Nanobody design against a DUF6881 domain-containing protein

An isoleucine sits in a loop of our target, between a glycine and an aspartate, offering a binder both a greasy side chain and a stretch of backbone. The target is a DUF6881 domain-containing protein from Pseudomonadota, possibly just one domain of it, and the binder is a 123-residue nanobody. Every structure and binding outcome here is computed, and none is measured.

Target sequence: MRYIDVEWKHDFNYEPTRLVSEIGPDGYEIRKLEFFPDGLVGFAFESIESLNTRLGIDMVPSLEEINSQEEFQGKSTSKEQFELLWHKHVPSSS

Starting nanobody: QVQLQESGGGLVQAGGSLRLSCTASGRTSDIKYMGWFRQAPGKEREFVATVSWIGGRTDYADSVKGRFTISRDNAKNTVYLQMNSLKPEDTAVYYCAAGPWTWLPRSRRAKYWGQGTQVTVSS

Numbering runs sequentially along each chain, with no antibody scheme. That isoleucine is the target's I57, and the nanobody's CDR2 and CDR3 loops meet around it. CDR3 also reaches the target's strand residues W8 and F72 and a loop carrying F12, Y14 and E15. Each candidate changes the nanobody and is compared with the incumbent, the best design so far.

Candidate 1. Up, down, or flat: predicted binding after R106->K? Result: Down. In the incumbent, R106 of CDR3 lies near the target's R54, positive beside positive. Lysine keeps that charge but gives up the broad guanidinium group, and the complex is no longer modelled with confidence. The known contacts do not explain the loss.

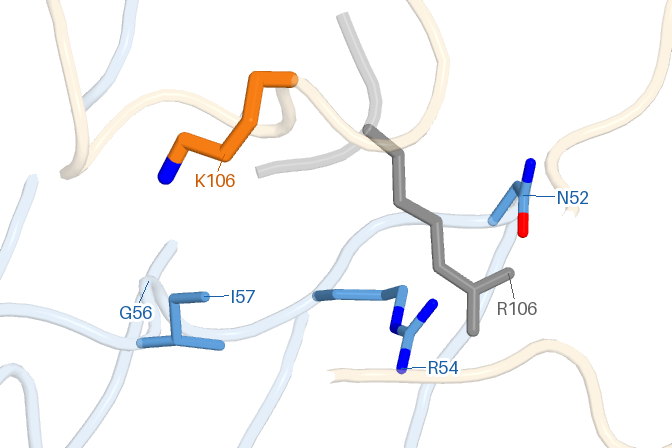
The R106->K change near target R54, G56 and I57, with the old side chain gray, the new one orange and the target's residues blue. These views use one predicted model apiece and draw its polar contacts as dashes; the text counts only contacts that most of the models share.

Candidate 2. Is the variant with W101->N and W103->V predicted to bind better than the incumbent, worse, or the same? Result: Worse. Both tryptophans belong to CDR3. W101 rests against the target's Q69 and F72, while W103 covers its V60, P61, I66 and F72 and makes a backbone hydrogen bond to its K32. No reliable pose emerges with the smaller residues. Lost nonpolar surface is a likely cause, though we cannot divide the blame.

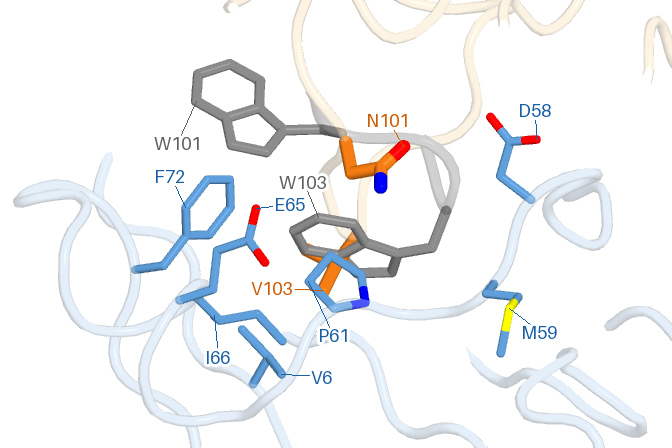
The W101->N and W103->V changes near target P61, I66 and F72.

Candidate 3. Does S107->V improve predicted binding? Result: No, it makes it worse. S107 in CDR3 hydrogen-bonds to the target's E15. Valine has no hydroxyl and would put a branched hydrocarbon beside a carboxylate, which may be why the nanobody cannot be placed confidently.

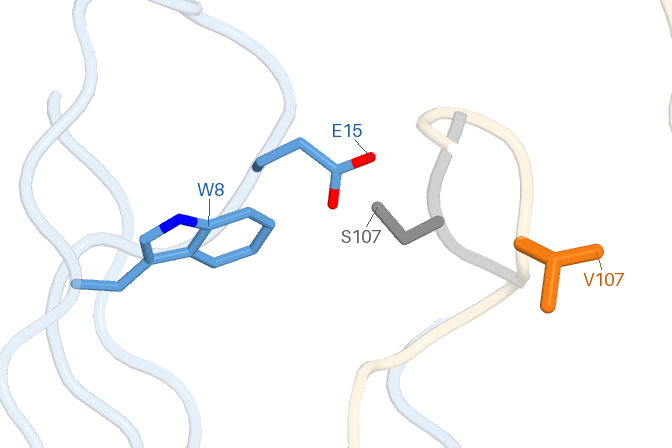
The S107->V change beside target W8 and E15.

Candidate 4. What is the expected net effect of L104->H? Result: A net loss in binding. L104 of CDR3 nestles against the target's W8, L19 and F72, a hydrophobic cluster. Histidine is flatter and more polar, so it probably suits those neighbours poorly, and its pose is uncertain.

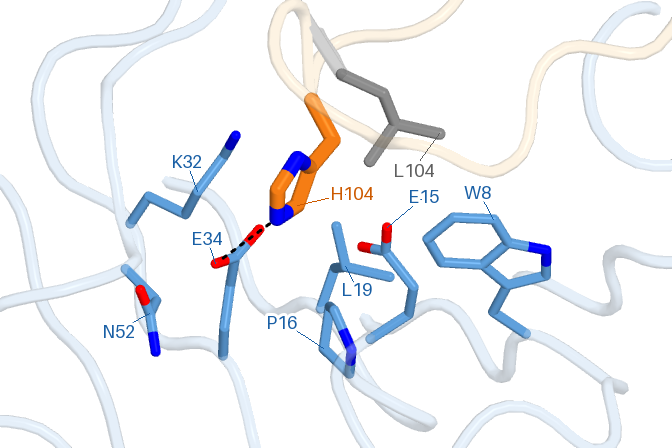
The L104->H change near target W8, L19 and K32.

Candidate 5. Up, down, or flat: modelled binding after V51->D and P105->L? Result: Down. V51 in CDR2 only grazes the target's I57, while P105 in CDR3 lies against its G56 and I57. The pair yields no dependable pose. Aspartate may disturb a normally inward-facing position, or leucine may fit the target's loop badly, but nothing here separates the two.

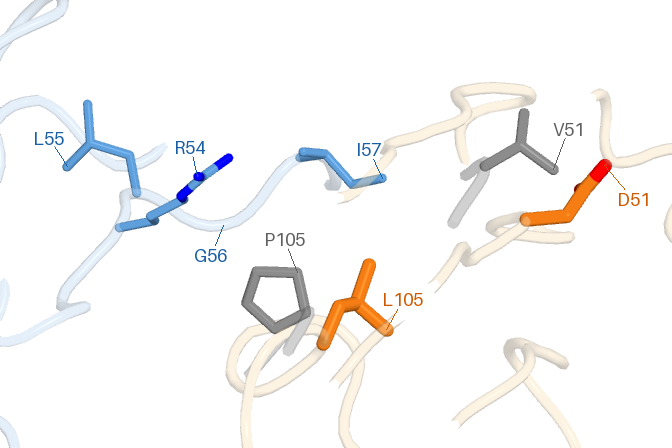
The V51->D and P105->L changes near target G56 and I57.

Candidate 6. With S29->F and S107->G, should we expect better, worse, or the same binding? Result: Worse, by prediction. S29 in CDR1 has no lasting contact with the target, whereas S107 holds the hydrogen bond to target E15. The new arrangement is unresolved. Glycine, like valine earlier, lacks the hydroxyl, which suggests a shared cause, although the phenylalanine could contribute.

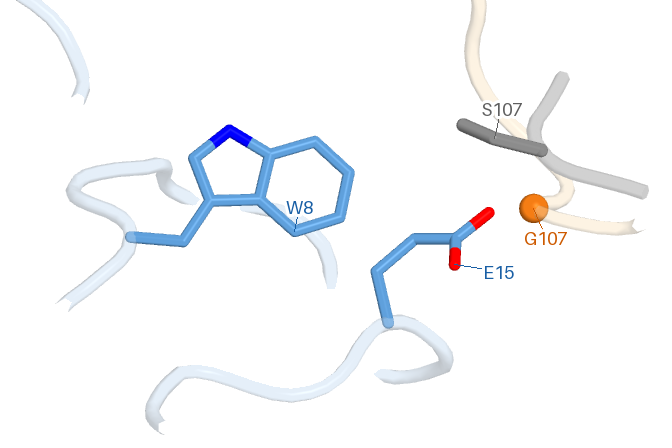
The S107->G change beside target W8 and E15.

Candidate 7. Does S52->R improve computed binding? Result: No, it weakens it. S52 in CDR2 fits against the target's I57 and D58 and hydrogen-bonds to the I57 backbone. Arginine could in principle pair with D58, yet no convincing complex appears. Perhaps so close a fit leaves no room for a long side chain.

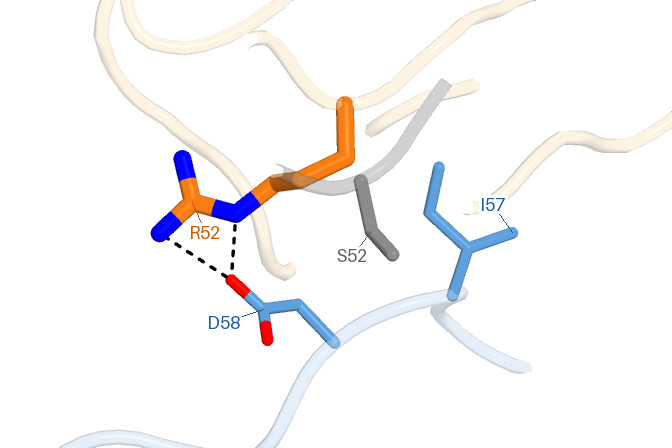
The S52->R change beside target I57 and D58.

Candidate 8. What net effect is predicted for S52->N with R57->S? Result: A net loss. Both sit in CDR2, with S52 against the target's I57 and D58 and the nanobody's R57 lying along target Y28 and I57. Asparagine adds bulk at one position while serine removes reach at the other. Either could account for the doubtful pose.

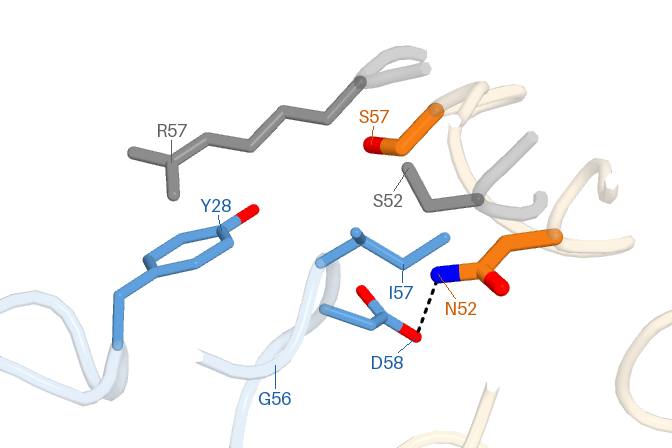
The S52->N and R57->S changes near target Y28, I57 and D58.

Candidate 9. Up, down, or flat: predicted binding after Y33->Q? Result: Flat, more or less. Tyrosine at this CDR1 position just brushes the target's I57, and so does glutamine, suggesting that the ring adds little. The nanobody's T102 loses its hydrogen bond to the backbone of target M59, at no evident cost. The incumbent stays.

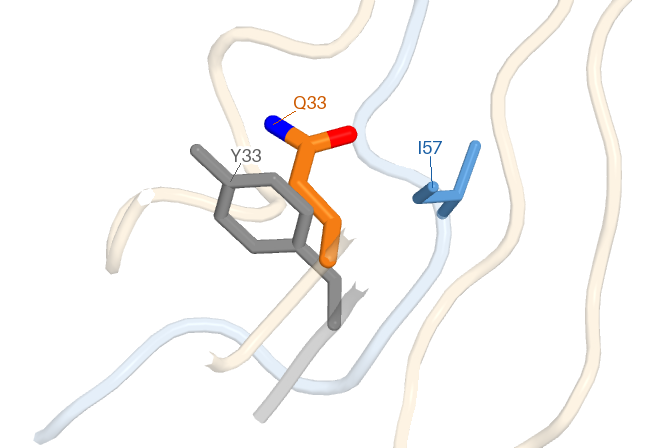
The Y33->Q change near target I57.

Candidate 10. Is the variant with S52->V and G55->K modelled as better, worse, or the same? Result: Worse. Valine cannot make the serine's hydrogen bond to the backbone of target I57. Lysine adds a long chain where G55, also in CDR2, skims the target's Y28 and D58. There is no trustworthy pose, and crowding at either position is plausible.

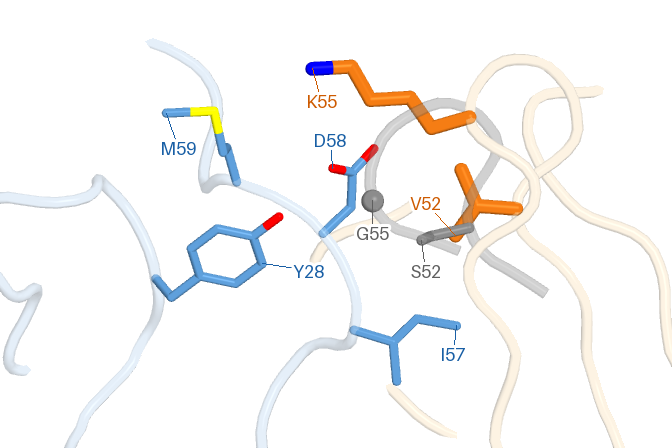
The S52->V and G55->K changes near target Y28, I57 and D58.

Candidate 11. Do S52->N and W103->F improve predicted binding? Result: No, they make it far worse. Phenylalanine keeps an aromatic ring at 103 but offers less surface to the target's V60, P61, I66 and F72. Asparagine again enlarges the serine beside target I57. With two changes and no firm pose, we cannot single out the smaller ring.

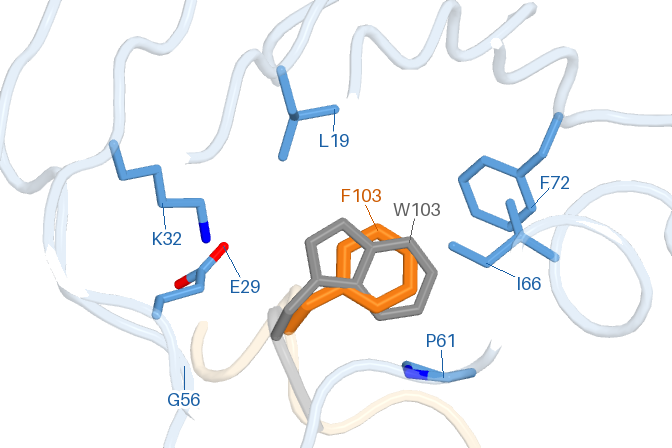
The W103->F change among target K32, P61, I66 and F72.

Candidate 12. What is the predicted net effect of P105->E with R109->I? Result: A large net gain. Both are in CDR3. E105 keeps proline's packing on the target's G56 and I57 and adds hydrogen bonds to the backbone of its I57 and D58, which proline's side chain cannot make. I109 keeps arginine's contacts with target W8, F12 and E15 and adds H10, setting a compact hydrophobic group among rings. Elsewhere, the nanobody's D59 meets target I57, its W101 hydrogen-bonds to Q69 and its S107 touches W8, while its S52 and T102 lose their bonds to the I57 backbone. Either change could drive the gain, and both carry forward in the new incumbent.

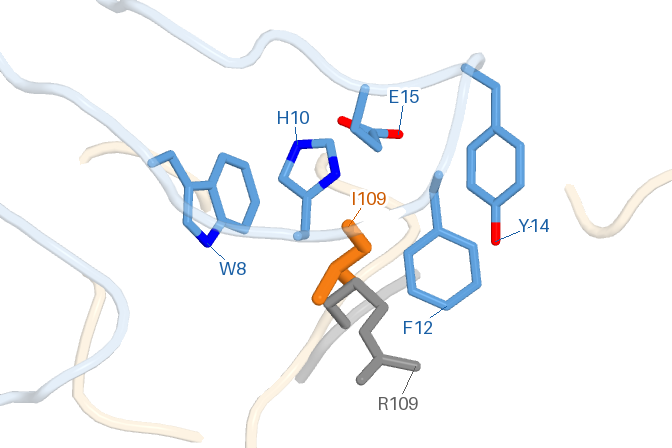
The R109->I change among target W8, H10, F12 and E15.

Candidate 13. Up, down, or flat: computed binding after P100->W? Result: Down, sharply. P100 in CDR3 lightly touches the target's P61 and Q69. Tryptophan, for all its size, only grazes P61, and the nanobody's S107 slips off target W8. Proline may matter by shaping the loop for the residues that follow.

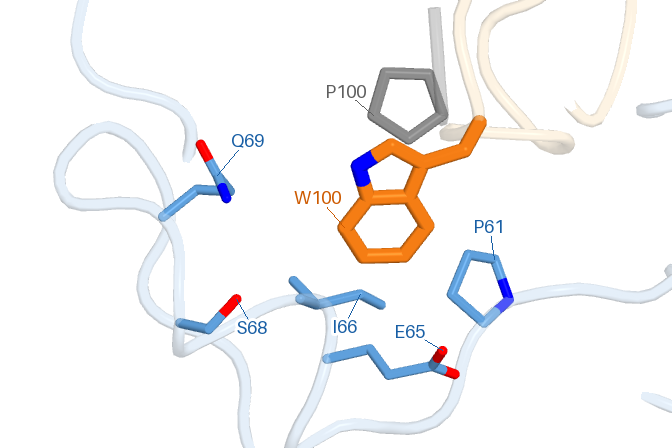
The P100->W change near target P61, I66 and Q69.

Candidate 14. Is the variant with W101->F and T102->I predicted to be better, worse, or the same? Result: Far worse. In CDR3, W101 contacts the target's W8, Q69 and F72 and hydrogen-bonds to Q69. F101 loses W8 and that bond, shifting toward P61, E65 and I66. I102 keeps threonine's contact with target D58 and adds I57, but loses the bond to the M59 backbone. The nanobody's W103 trades target F72 for L19, and its E105 lets go of G56 and the D58 backbone. The pair seems to unseat the loop, despite the new packing.

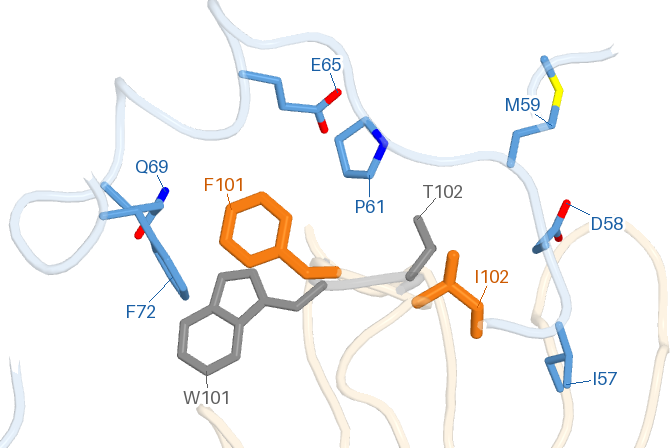
The W101->F and T102->I changes near target D58, M59, Q69 and F72.

Candidate 15. Do K32->L and R108->K improve modelled binding? Result: No, they make it much worse. The nanobody's K32, in CDR1, hardly reaches target D58. R108 in CDR3 lies on the target's Y14, hydrogen-bonds to the Y14 backbone, and holds E15 by a salt bridge and a backbone hydrogen bond. The variant has no credible pose. Lysine may keep the charge without reproducing that geometry, but the leucine remains a suspect too.

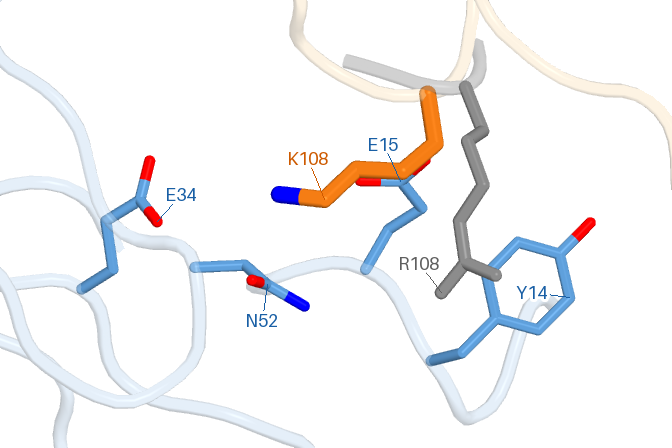
The R108->K change near target Y14 and E15.

Candidate 16. What net effect is expected from I109->T? Result: A large net loss in binding. Threonine at this CDR3 position still touches the target's W8, F12 and E15, and adds hydrogen bonds to E15, but loses H10. The nanobody's R57 gains a hydrogen bond to target Y28 and its R106 a salt bridge to E49, while its S52 leaves I57 and its S107 leaves W8. Those polar gains apparently cannot repay the lost packing, so this aromatic corner seems to prefer the larger, nonpolar isoleucine.

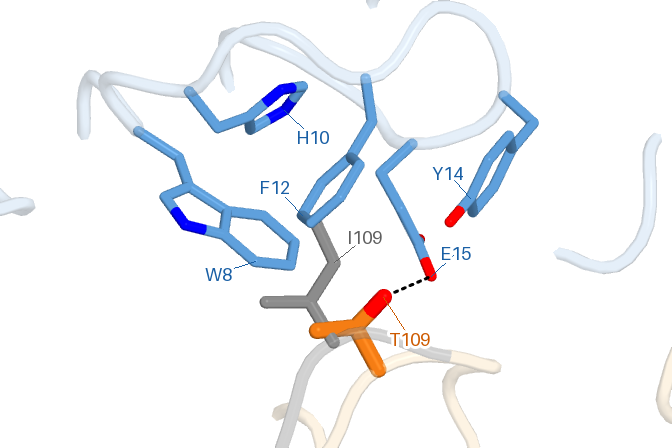
The I109->T change among target W8, H10, F12 and E15.

Candidate 17. Up, down, or flat: predicted binding after W53->Y? Result: Up. W53 in CDR2 makes only glancing contact with the target's D58, whereas Y53 hydrogen-bonds to it through its own backbone. Since the bond does not use the hydroxyl, the smaller ring may help by letting the loop settle closer. Y53 joins the incumbent.

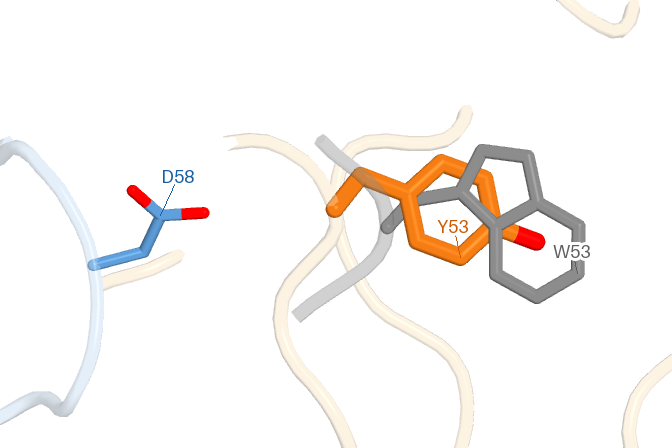
The W53->Y change beside target D58.

Candidate 18. Is the G55->L variant predicted to bind better, worse, or the same? Result: Worse. G55 in CDR2 skims the target's Y28 and D58. Leucine makes real contact with Y28, but the nanobody's W101 loses touch with target E71. The variant with lysine here also fared worse, so the turn may need glycine's backbone freedom more than extra packing.

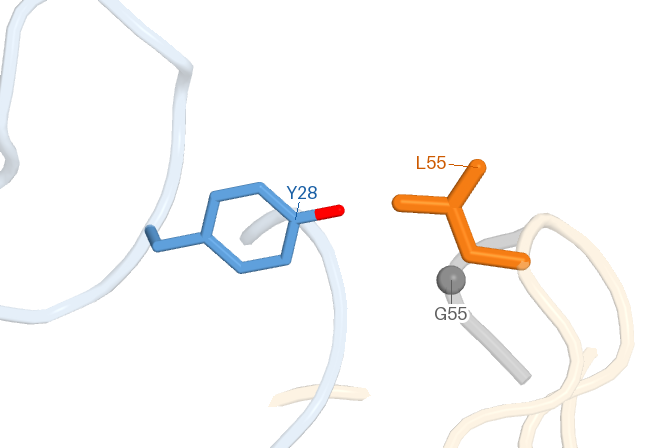
The G55->L change beside target Y28.

The best design overall is candidate 17, carrying W53->Y, P105->E and R109->I. It is predicted to bind far better than the starting nanobody, with moderate confidence in the modelled interface.

Final nanobody: QVQLQESGGGLVQAGGSLRLSCTASGRTSDIKYMGWFRQAPGKEREFVATVSYIGGRTDYADSVKGRFTISRDNAKNTVYLQMNSLKPEDTAVYYCAAGPWTWLERSRIAKYWGQGTQVTVSS

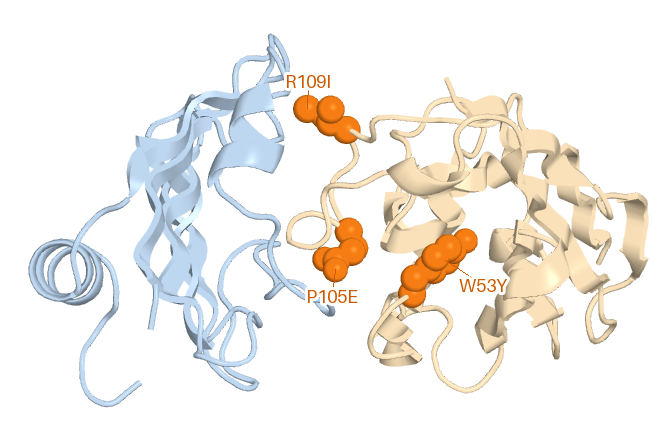
The whole final complex, with the target pale blue, the nanobody pale orange and the side chains that differ from the start as orange spheres.

So what does this target want? The predictions favor a CDR3 that covers its hydrophobic surface: tryptophan at 101 against target W8, E71 and F72, tryptophan at 103 against V60, P61, I66 and F72, leucine at 104 against W8 and F72, and isoleucine at 109 among W8, H10 and F12. The tryptophans were only changed in pairs with other changes, so their individual worth is less certain.

Around that core, the predictions favor well-placed polar groups. The nanobody's E105 and T102 bond to the target backbone from I57 to M59, and its S107 hydroxyl and R108 guanidinium engage E15. In CDR2, a small serine at 52 and arginine at 57 flank target I57, while tyrosine at 53 accompanies a backbone bond to D58.

They disfavor bulk at nanobody positions 52, 55 and 100, histidine at 104, threonine at 109, and losing the hydroxyl at 107. Even lysine for arginine at 106 is predicted to cost binding, and an added contact is no assurance of a gain when the existing packing gives way.